The target is an HNH nuclease domain-containing protein from Methanomicrobia. Its binding site combines a long helical face, rich in leucine and other nonpolar residues, with neighboring loops that offer both nonpolar patches and hydrogen-bond partners.

Target sequence: MDKEAYKKTLNKQKRNRKTSLCCVICGEDDPDVIEMHHPYGRNNSDQVQPLCKNCHSKITREQNKLSPKARSGNASPEQKRAFQIVSIGALLTELGTQLIDVGNEMMQNV

The starting design is a helical minibinder of 92 residues: GYDYDKALKEHNKIADEMEDEVINSKKSKSEKVIILIKFIIGFLFFVIIIPELIDSIKDEEERKKAERFFDEVSVDTLERMFRMVNAIKKQQ

The two are predicted to dock like this:
């Protein structure tokens, strides 16, 4: 997706929720490393969010463990729900990593 | 039917207030972590409860509207969590 298509997609989403042009997970803002990610996959949702290549690969590593059929438009309703749960789980795992970092930093200052 | 536009506005109001308290207030890191944890707990209830309610909707068009609402709120909520934790990490 070229940069102008990304901007149009993000502008549509901003009418319904706040979306930034930097990586949702880590805050990386170099546009050359930002990719548009479907957090629930194309088979469940049109929602996109910006992720840097590093964070994008961490999330897709979990999503890609599912079969190609389960990730496709031919997935059953049950497969689409499972893919959605895996996708949420992957994002929550990265949030957990960030919280651990916060706690470790707080311990260094005590 | 159910007014998803009103529900989305209510979500945005509450989420904006909690995110603003983390990003812009003078509270300590510890106080802001507590706010973020409360926000995360609310999200966990949302992702446990709402899919079951959606799966019980018999009318296909209404179920699709509920799924879109779930997708929008859950993605928005997750993005806010990351903005909040990143702001806490950068605070001195």
């Amino acid at each position: 997706m070229d940069k102008e298509a990304y901007k149009k997609t993000l502008n549509k989403q901003k009418r319904n929720r706040k979306t930034s042009l930097c990586c949702v997970i880590c805050g990386e803002d170099d546009p050359d490393v930002i990719e548009m990610h479907h957090p629930y996959g194309r088979n469940n949702s049109d929602q996109v969010q910006p992720l840097c290549k590093n964070c994008h690969s961490k999330i897709t590593r979990e999503q890609n463990k599912l079969s190609p059929k389960a990730r496709s438009g031919n997935a059953s309703p049950e497969q689409k729900r499972a893919f959605q749960i895996v996708s949420i789980g992957a994002l929550l795992t990265e949030l957990g990593t960030q919280l651990i970092d916060v706690g470790n930093e707080m311990m260094q200052n005590v | 039917g159910y007014d998803y536009d009103k529900a989305l506005k209510e979500h945005n109001k509450i989420a904006d207030e909690m995110e603003d308290e983390v990003i812009n207030s003078k509270k300590s890191k510890s106080e802001k972590v507590i706010i973020l944890i409360k926000f995360i707990i609310g999200f966990l209830f949302f992702v446990i409860i709402i899919p079951e309610l959606i799966d019980s909707i018999k009318d296909e068009e209404e179920r699709k509207k509920a799924e879109r609402f779930f997708d929008e709120v859950s993605v928005d909520t997750l993005e806010r969590m990351f903005r909040m934790v990143n702001a806490i990490k950068k605070q001195q």

The binder meets the target through its second and third helices. All structures here are computed models, and the outcomes are predictions drawn from them rather than measurements. Each mutant is made from the current lead, the best design so far, and compared with it. Changed positions always belong to the binder, and the residues they touch belong to the target.

What happens with E to L at position 67 and L to I at position 78? In the third helix, E67 forms a salt bridge with target R81, and L78 rests against L91 and L92.

Result: The modelled interaction gets weaker, and the starting design stays. L67 has no steady partner, and I78 reaches only L91. Losing either the charge pair or some nonpolar contact could be responsible.

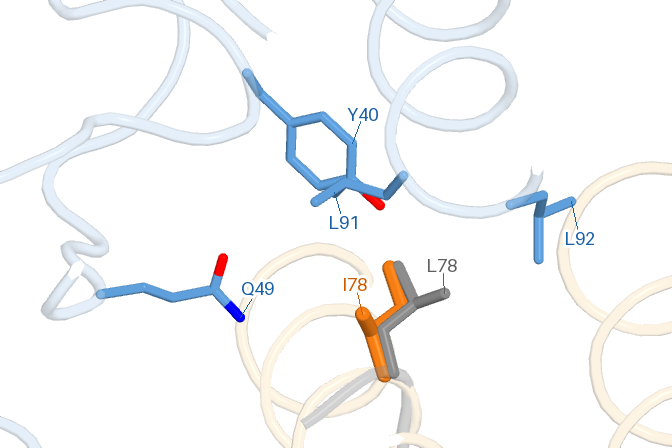
L to I at position 78 near Y40, Q49, L91 and L92, with the old side chain gray, the new one orange and target residues blue. Each close-up shows one of several predicted models, with close polar atoms joined by dashes; the text goes by what most predictions agree on, which may be fewer bonds.

What does F to Y at position 82 do? This third-helix ring sits between the target's loop residues V24 and I25 and its helical L91, E94, L95 and Q98.

Result: The mutant has a weaker modelled interaction and is dropped. Y82 keeps V24, I25 and L95 and hydrogen-bonds to the backbone of L91 and L95. Those bonds may not repay the cost of burying a hydroxyl in a largely nonpolar pocket.

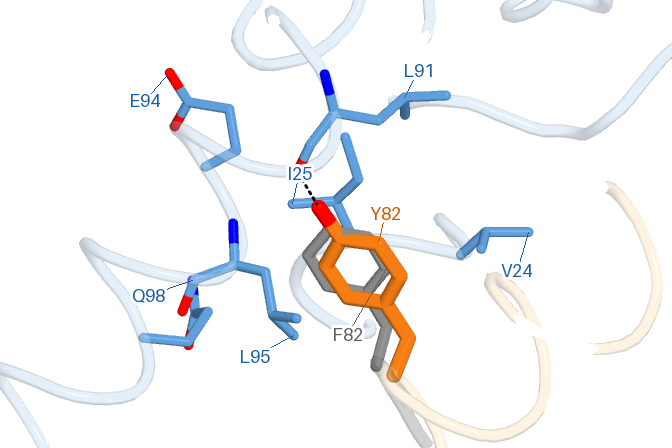
F to Y at position 82, among target V24, I25, L91 and L95.

What about D to M at position 16, E to T at 72, F to L at 82 and I to K at 88? D16 has no steady contact, E72 grazes Q47, F82 occupies its pocket, and I88 touches V102.

Result: The modelled interaction becomes far weaker, and the changes are discarded. The binder cannot be placed reliably, so its new contacts are unknown. A smaller pocket residue and a charge beside V102 are both plausible causes.

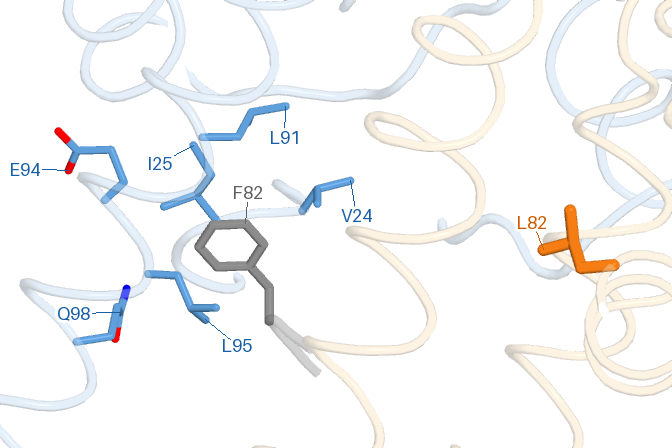
F to L at position 82, overlaid on the current lead's pose near target V24, I25 and L95.

How does L to F at position 36 fare? This second-helix leucine only brushes target L99.

Result: The modelled interaction gets stronger, and this mutant becomes the current lead. F36 lies against both L95 and L99, suggesting that the larger ring covers nonpolar surface the leucine could hardly reach. Elsewhere, binder E72 and E79 gain salt bridges with R15 and K14, although binder R80 comes near the like-charged R17.

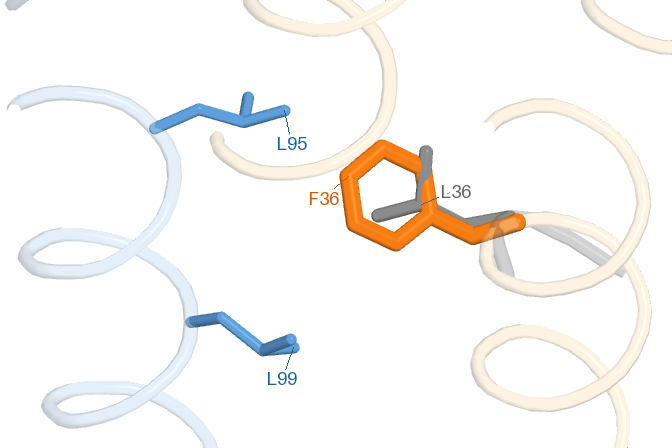
L to F at position 36, beside target L95 and L99.

What follows from L to K at position 8, D to A at 55, V to R at 85 and K to P at 89? L8 grazes R15, D55 pairs with R81, and V85 touches L95 and Q98. K89 contacts Q98 and V102 and forms a salt bridge with D101.

Result: A far weaker modelled interaction, with no dependable placement, rules this mutant out. Two salt-bridging side chains are gone, arginine brings charge toward L95, and proline tends to disrupt helices. Any of these could contribute.

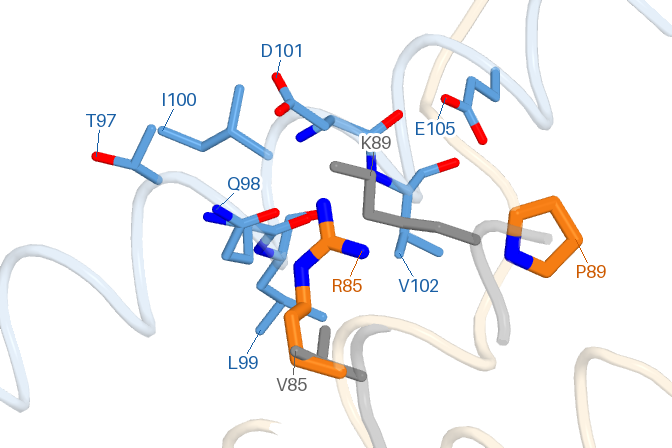
V to R at position 85 and K to P at 89, overlaid on the current lead's pose near target Q98, D101 and V102.

What is the effect of D to H at position 55 with E to K at position 79? D55 pairs with R81, while E79 pairs with K14, touches V24 and hydrogen-bonds to Q49.

Result: The modelled interaction weakens, so the current lead stands. H55 has no steady contact, and K79 touches V24 and Q49 without the hydrogen bond. Both salt bridges vanish, as do those of binder E67 and E72. The added positive charge probably suits these basic surroundings poorly.

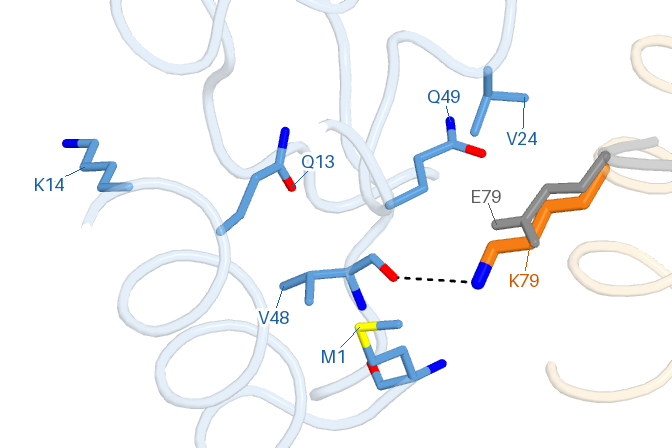
E to K at position 79, near target K14, V24 and Q49.

What comes of P to F at position 51 and N to R at position 86? P51, in the second helix, touches R81, and N86, in the third, hydrogen-bonds to the backbone of I25.

Result: Together they strengthen the modelled interaction, and both are kept. F51 still meets R81, while R86 bonds to the backbone of V24 and I25 and lies along C26 and G27. Arginine's reach suits exposed loop carbonyls, and removing proline may steady the helix, but their shares cannot be separated.

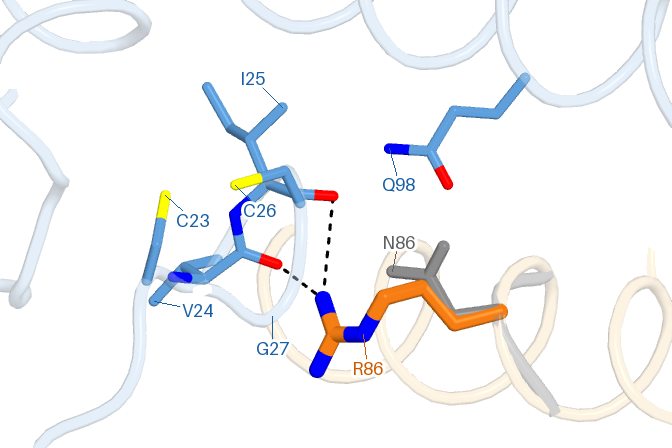
N to R at position 86, beside target V24, I25, C26 and G27.

What if the changes are F to M at position 51, D to K at 71, V to A at 75 and F to I at 82? F51 meets R81, D71 touches Y40 and bonds to S45, V75 contacts P39, Y40 and Q47, and F82 fills its pocket.

Result: The modelled interaction is much weaker, and none is kept. No trustworthy arrangement emerges. Reversing a charge at the loop while shrinking nonpolar side chains may remove too much support at once.

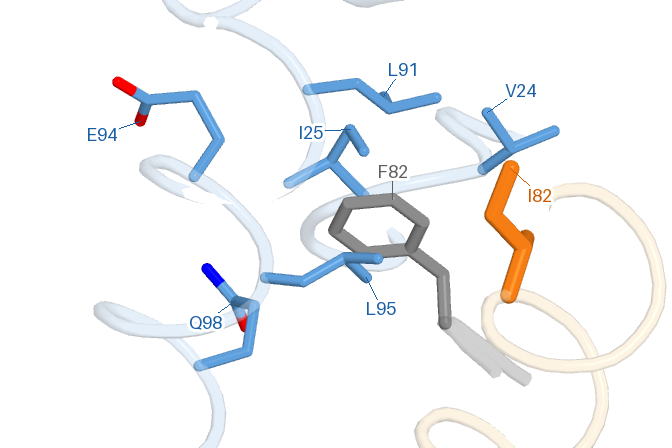
F to I at position 82, with target V24, I25, L91 and L95.

How does E to N at position 79 turn out? The glutamate pairs with K14, touches V24 and hydrogen-bonds to Q49.

Result: A stronger modelled interaction makes this the current lead. N79 keeps V24 and the Q49 bond without the salt bridge, while binder F70 and D71 regain contact with Q84. Since the earlier lysine mutant lost the Q49 bond, a compact hydrogen-bonding group may matter more here than a negative charge.

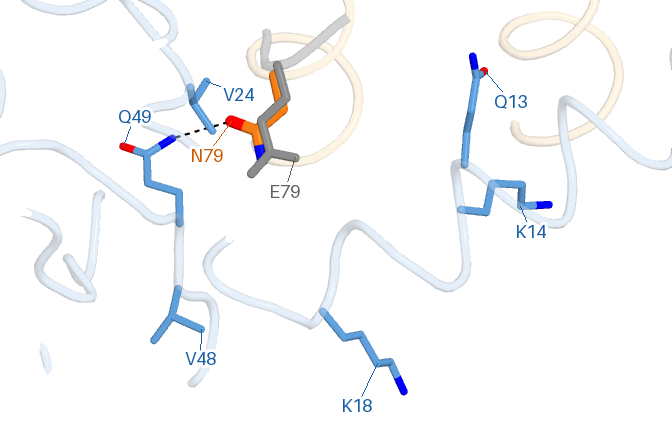
E to N at position 79, near target K14, V24 and Q49.

What does F to V at position 82 do? The ring currently touches V24, I25, L91, E94 and L95.

Result: This change alone makes the modelled interaction far weaker, and F82 stays. The binder has no reliable position on the target. Valine is probably too short to span the gap between loop and helix, and it is also less suited to a helical backbone.

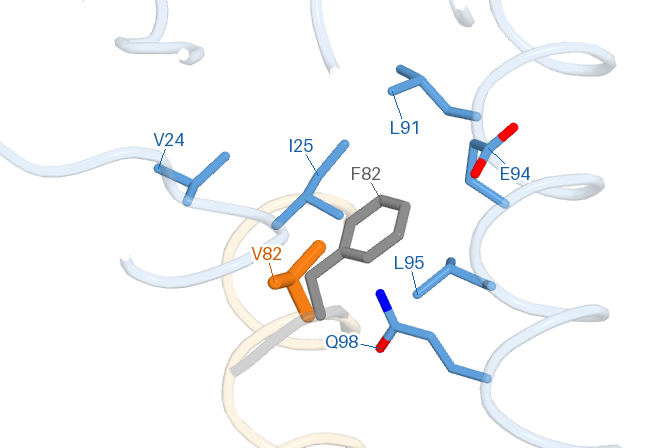
F to V at position 82, with target V24, I25, L91, E94 and L95.

What about E to R at position 72, F to L at 82, R to A at 86 and K to A at 89? E72 touches Q47, F82 fills its pocket, R86 contacts V24, C26 and G27, and K89 meets D101 and V102.

Result: The modelled interaction weakens sharply, leaving the current lead in place. R72 keeps Q47, but L82 loses L91 and E94, and the alanines make only glancing contacts. Reduced pocket filling and the loss of the backbone bond and D101 salt bridge likely add up.

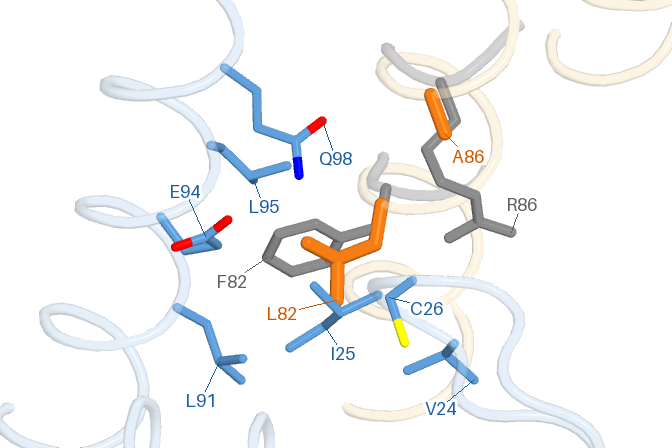
F to L at position 82 and R to A at 86, near target V24, I25, C26 and L95.

What happens with F to W at position 43, F to N at 51, M to Y at 81 and R to Y at 83? F43 touches target I88, F51 touches R81, M81 touches L95, and R83 has no steady partner.

Result: The mutant is set aside with a far weaker modelled interaction. The first three positions keep their partners and Y83 reaches N16, but binder D71 and N79 lose their bonds to Q84 and Q49. Bulkier rings may shift the fit, though the contacts do not fully explain so large a drop.

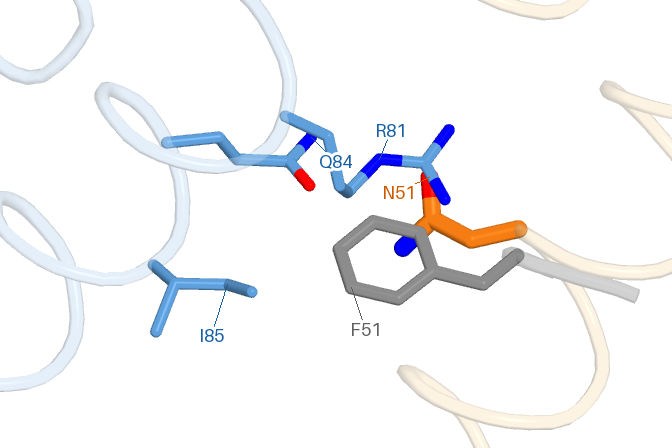
F to N at position 51, beside target R81, Q84 and I85.

How does F to Y at position 82 fare in the current lead? The phenylalanine still contacts V24, I25, L91, E94 and L95.

Result: Again the modelled interaction gets weaker, and phenylalanine is retained. Y82 preserves all those contacts and adds backbone hydrogen bonds to L91 and L95. This supports the idea that accommodating the hydroxyl costs more than its bonds return.

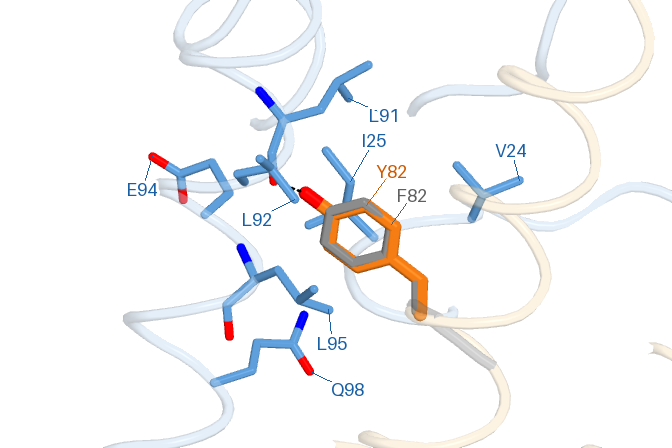
F to Y at position 82, among target V24, I25, L91, E94 and L95.

What follows from H to Y at position 11, S to L at 30, L to K at 53 and E to I at 72? H11 and L53 have no steady partners, S30 grazes M106, and E72 touches Q47.

Result: The modelled interaction grows stronger, and all four changes carry forward. L30 and its neighbor K29 settle against M106, and binder R68 gains a salt bridge with D46. Y11 and K53 make no steady contact, and I72 only brushes Q47. Covering the nonpolar methionine is a plausible benefit, though no mutant isolates it.

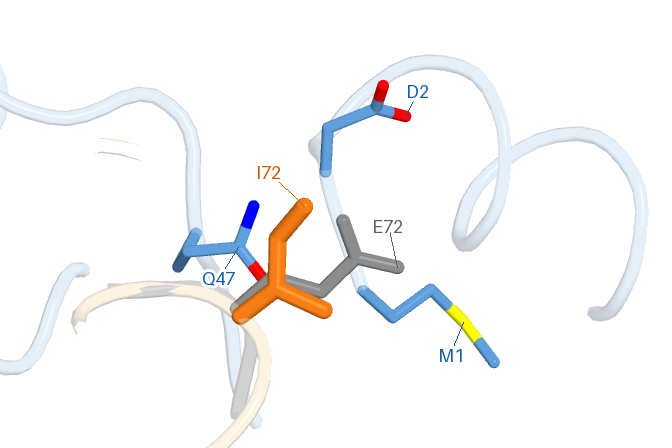
E to I at position 72, with target M1, D2 and Q47.

What is the effect of F to Q at position 51? The ring now lies against R81 and I85.

Result: The modelled interaction is weaker, so F51 remains. Q51 hydrogen-bonds to R81 and Q84 but loses I85. Nonpolar coverage seems more useful here than polar bonds that must compete with water.

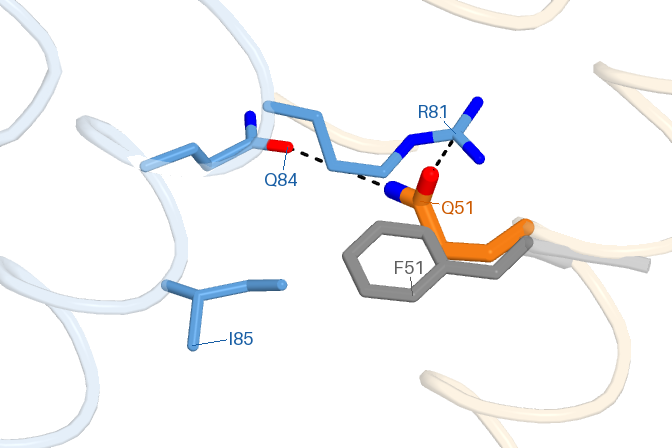
F to Q at position 51, beside target R81, Q84 and I85.

What comes of K to R at position 29 and R to Q at position 68? K29 touches M106, and R68 forms a salt bridge with D46.

Result: The modelled interaction is about unchanged, and the current lead is kept. R29 still touches M106, while Q68 has no steady partner. The D46 bridge may contribute little, unless the two changes offset each other.

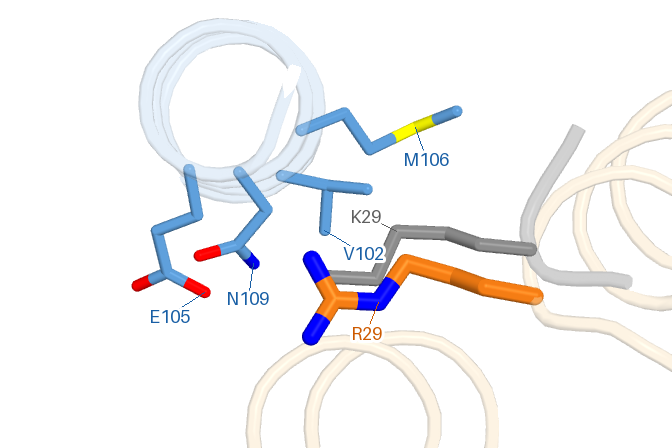
K to R at position 29, near target V102, E105 and M106.

What does V to M at position 75 do? This third-helix valine nestles against the target's loop residues P39, Y40 and Q47.

Result: The change weakens the modelled interaction and is not kept. M75 retains P39 and Y40 but loses Q47, and binder L78 shifts from L91 to L92. The longer side chain may fit this spot poorly and nudge the helix.

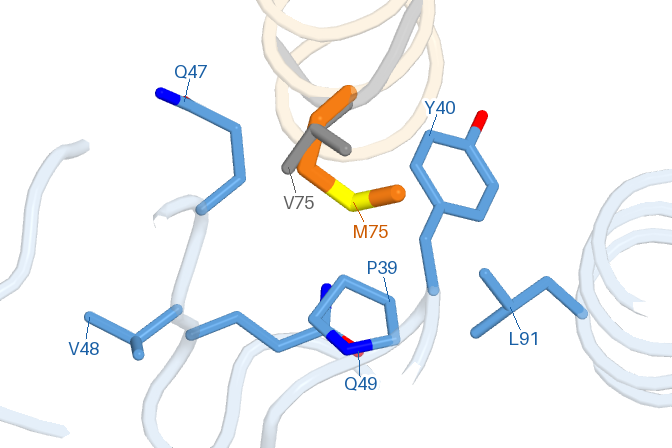
V to M at position 75, beside target P39, Y40 and Q47.

Which design is best overall? It combines L to F at position 36, P to F at 51, N to R at 86, E to N at 79, H to Y at 11, S to L at 30, L to K at 53 and E to I at 72. Its modelled interaction is far stronger than the starting design's, and its interface is predicted with confidence.

Final sequence: GYDYDKALKEYNKIADEMEDEVINSKKSKLEKVIIFIKFIIGFLFFVIIIFEKIDSIKDEEERKKAERFFDIVSVDTLNRMFRMVRAIKKQQ

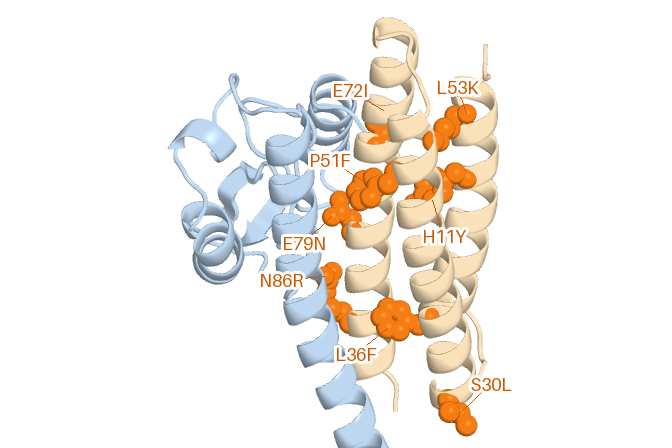
The final complex, with the target pale blue, the binder pale orange and side chains that differ from the start as orange spheres.

What does this target want from a binder? The predictions favor phenylalanine at binder position 82, wedged between the target's V24 and I25 and its long helix. They also favor broad nonpolar coverage of that helix, most clearly by F36 against L95 and L99 and F51 against R81 and I85. Binder L30, I40, F43, L78, M81, V85 and I88 extend this surface, though none was tested alone.

Around the target's loops, the predictions favor compact side chains: valine at position 75 and asparagine at 79, which hydrogen-bonds to Q49. The best model also uses binder D71 and S74 for hydrogen bonds, R86 to reach the V24 backbone, and D55 and K89 to pair with R81 and D101, although their individual worth is uncertain.

The predictions argue against a smaller side chain or an added hydroxyl at position 82, a polar amide at 51, and methionine at 75. Mutants that strip several established contacts at once also fare poorly. Extra hydrogen bonds do not by themselves make the modelled interaction stronger, particularly where they come at the expense of a good nonpolar fit.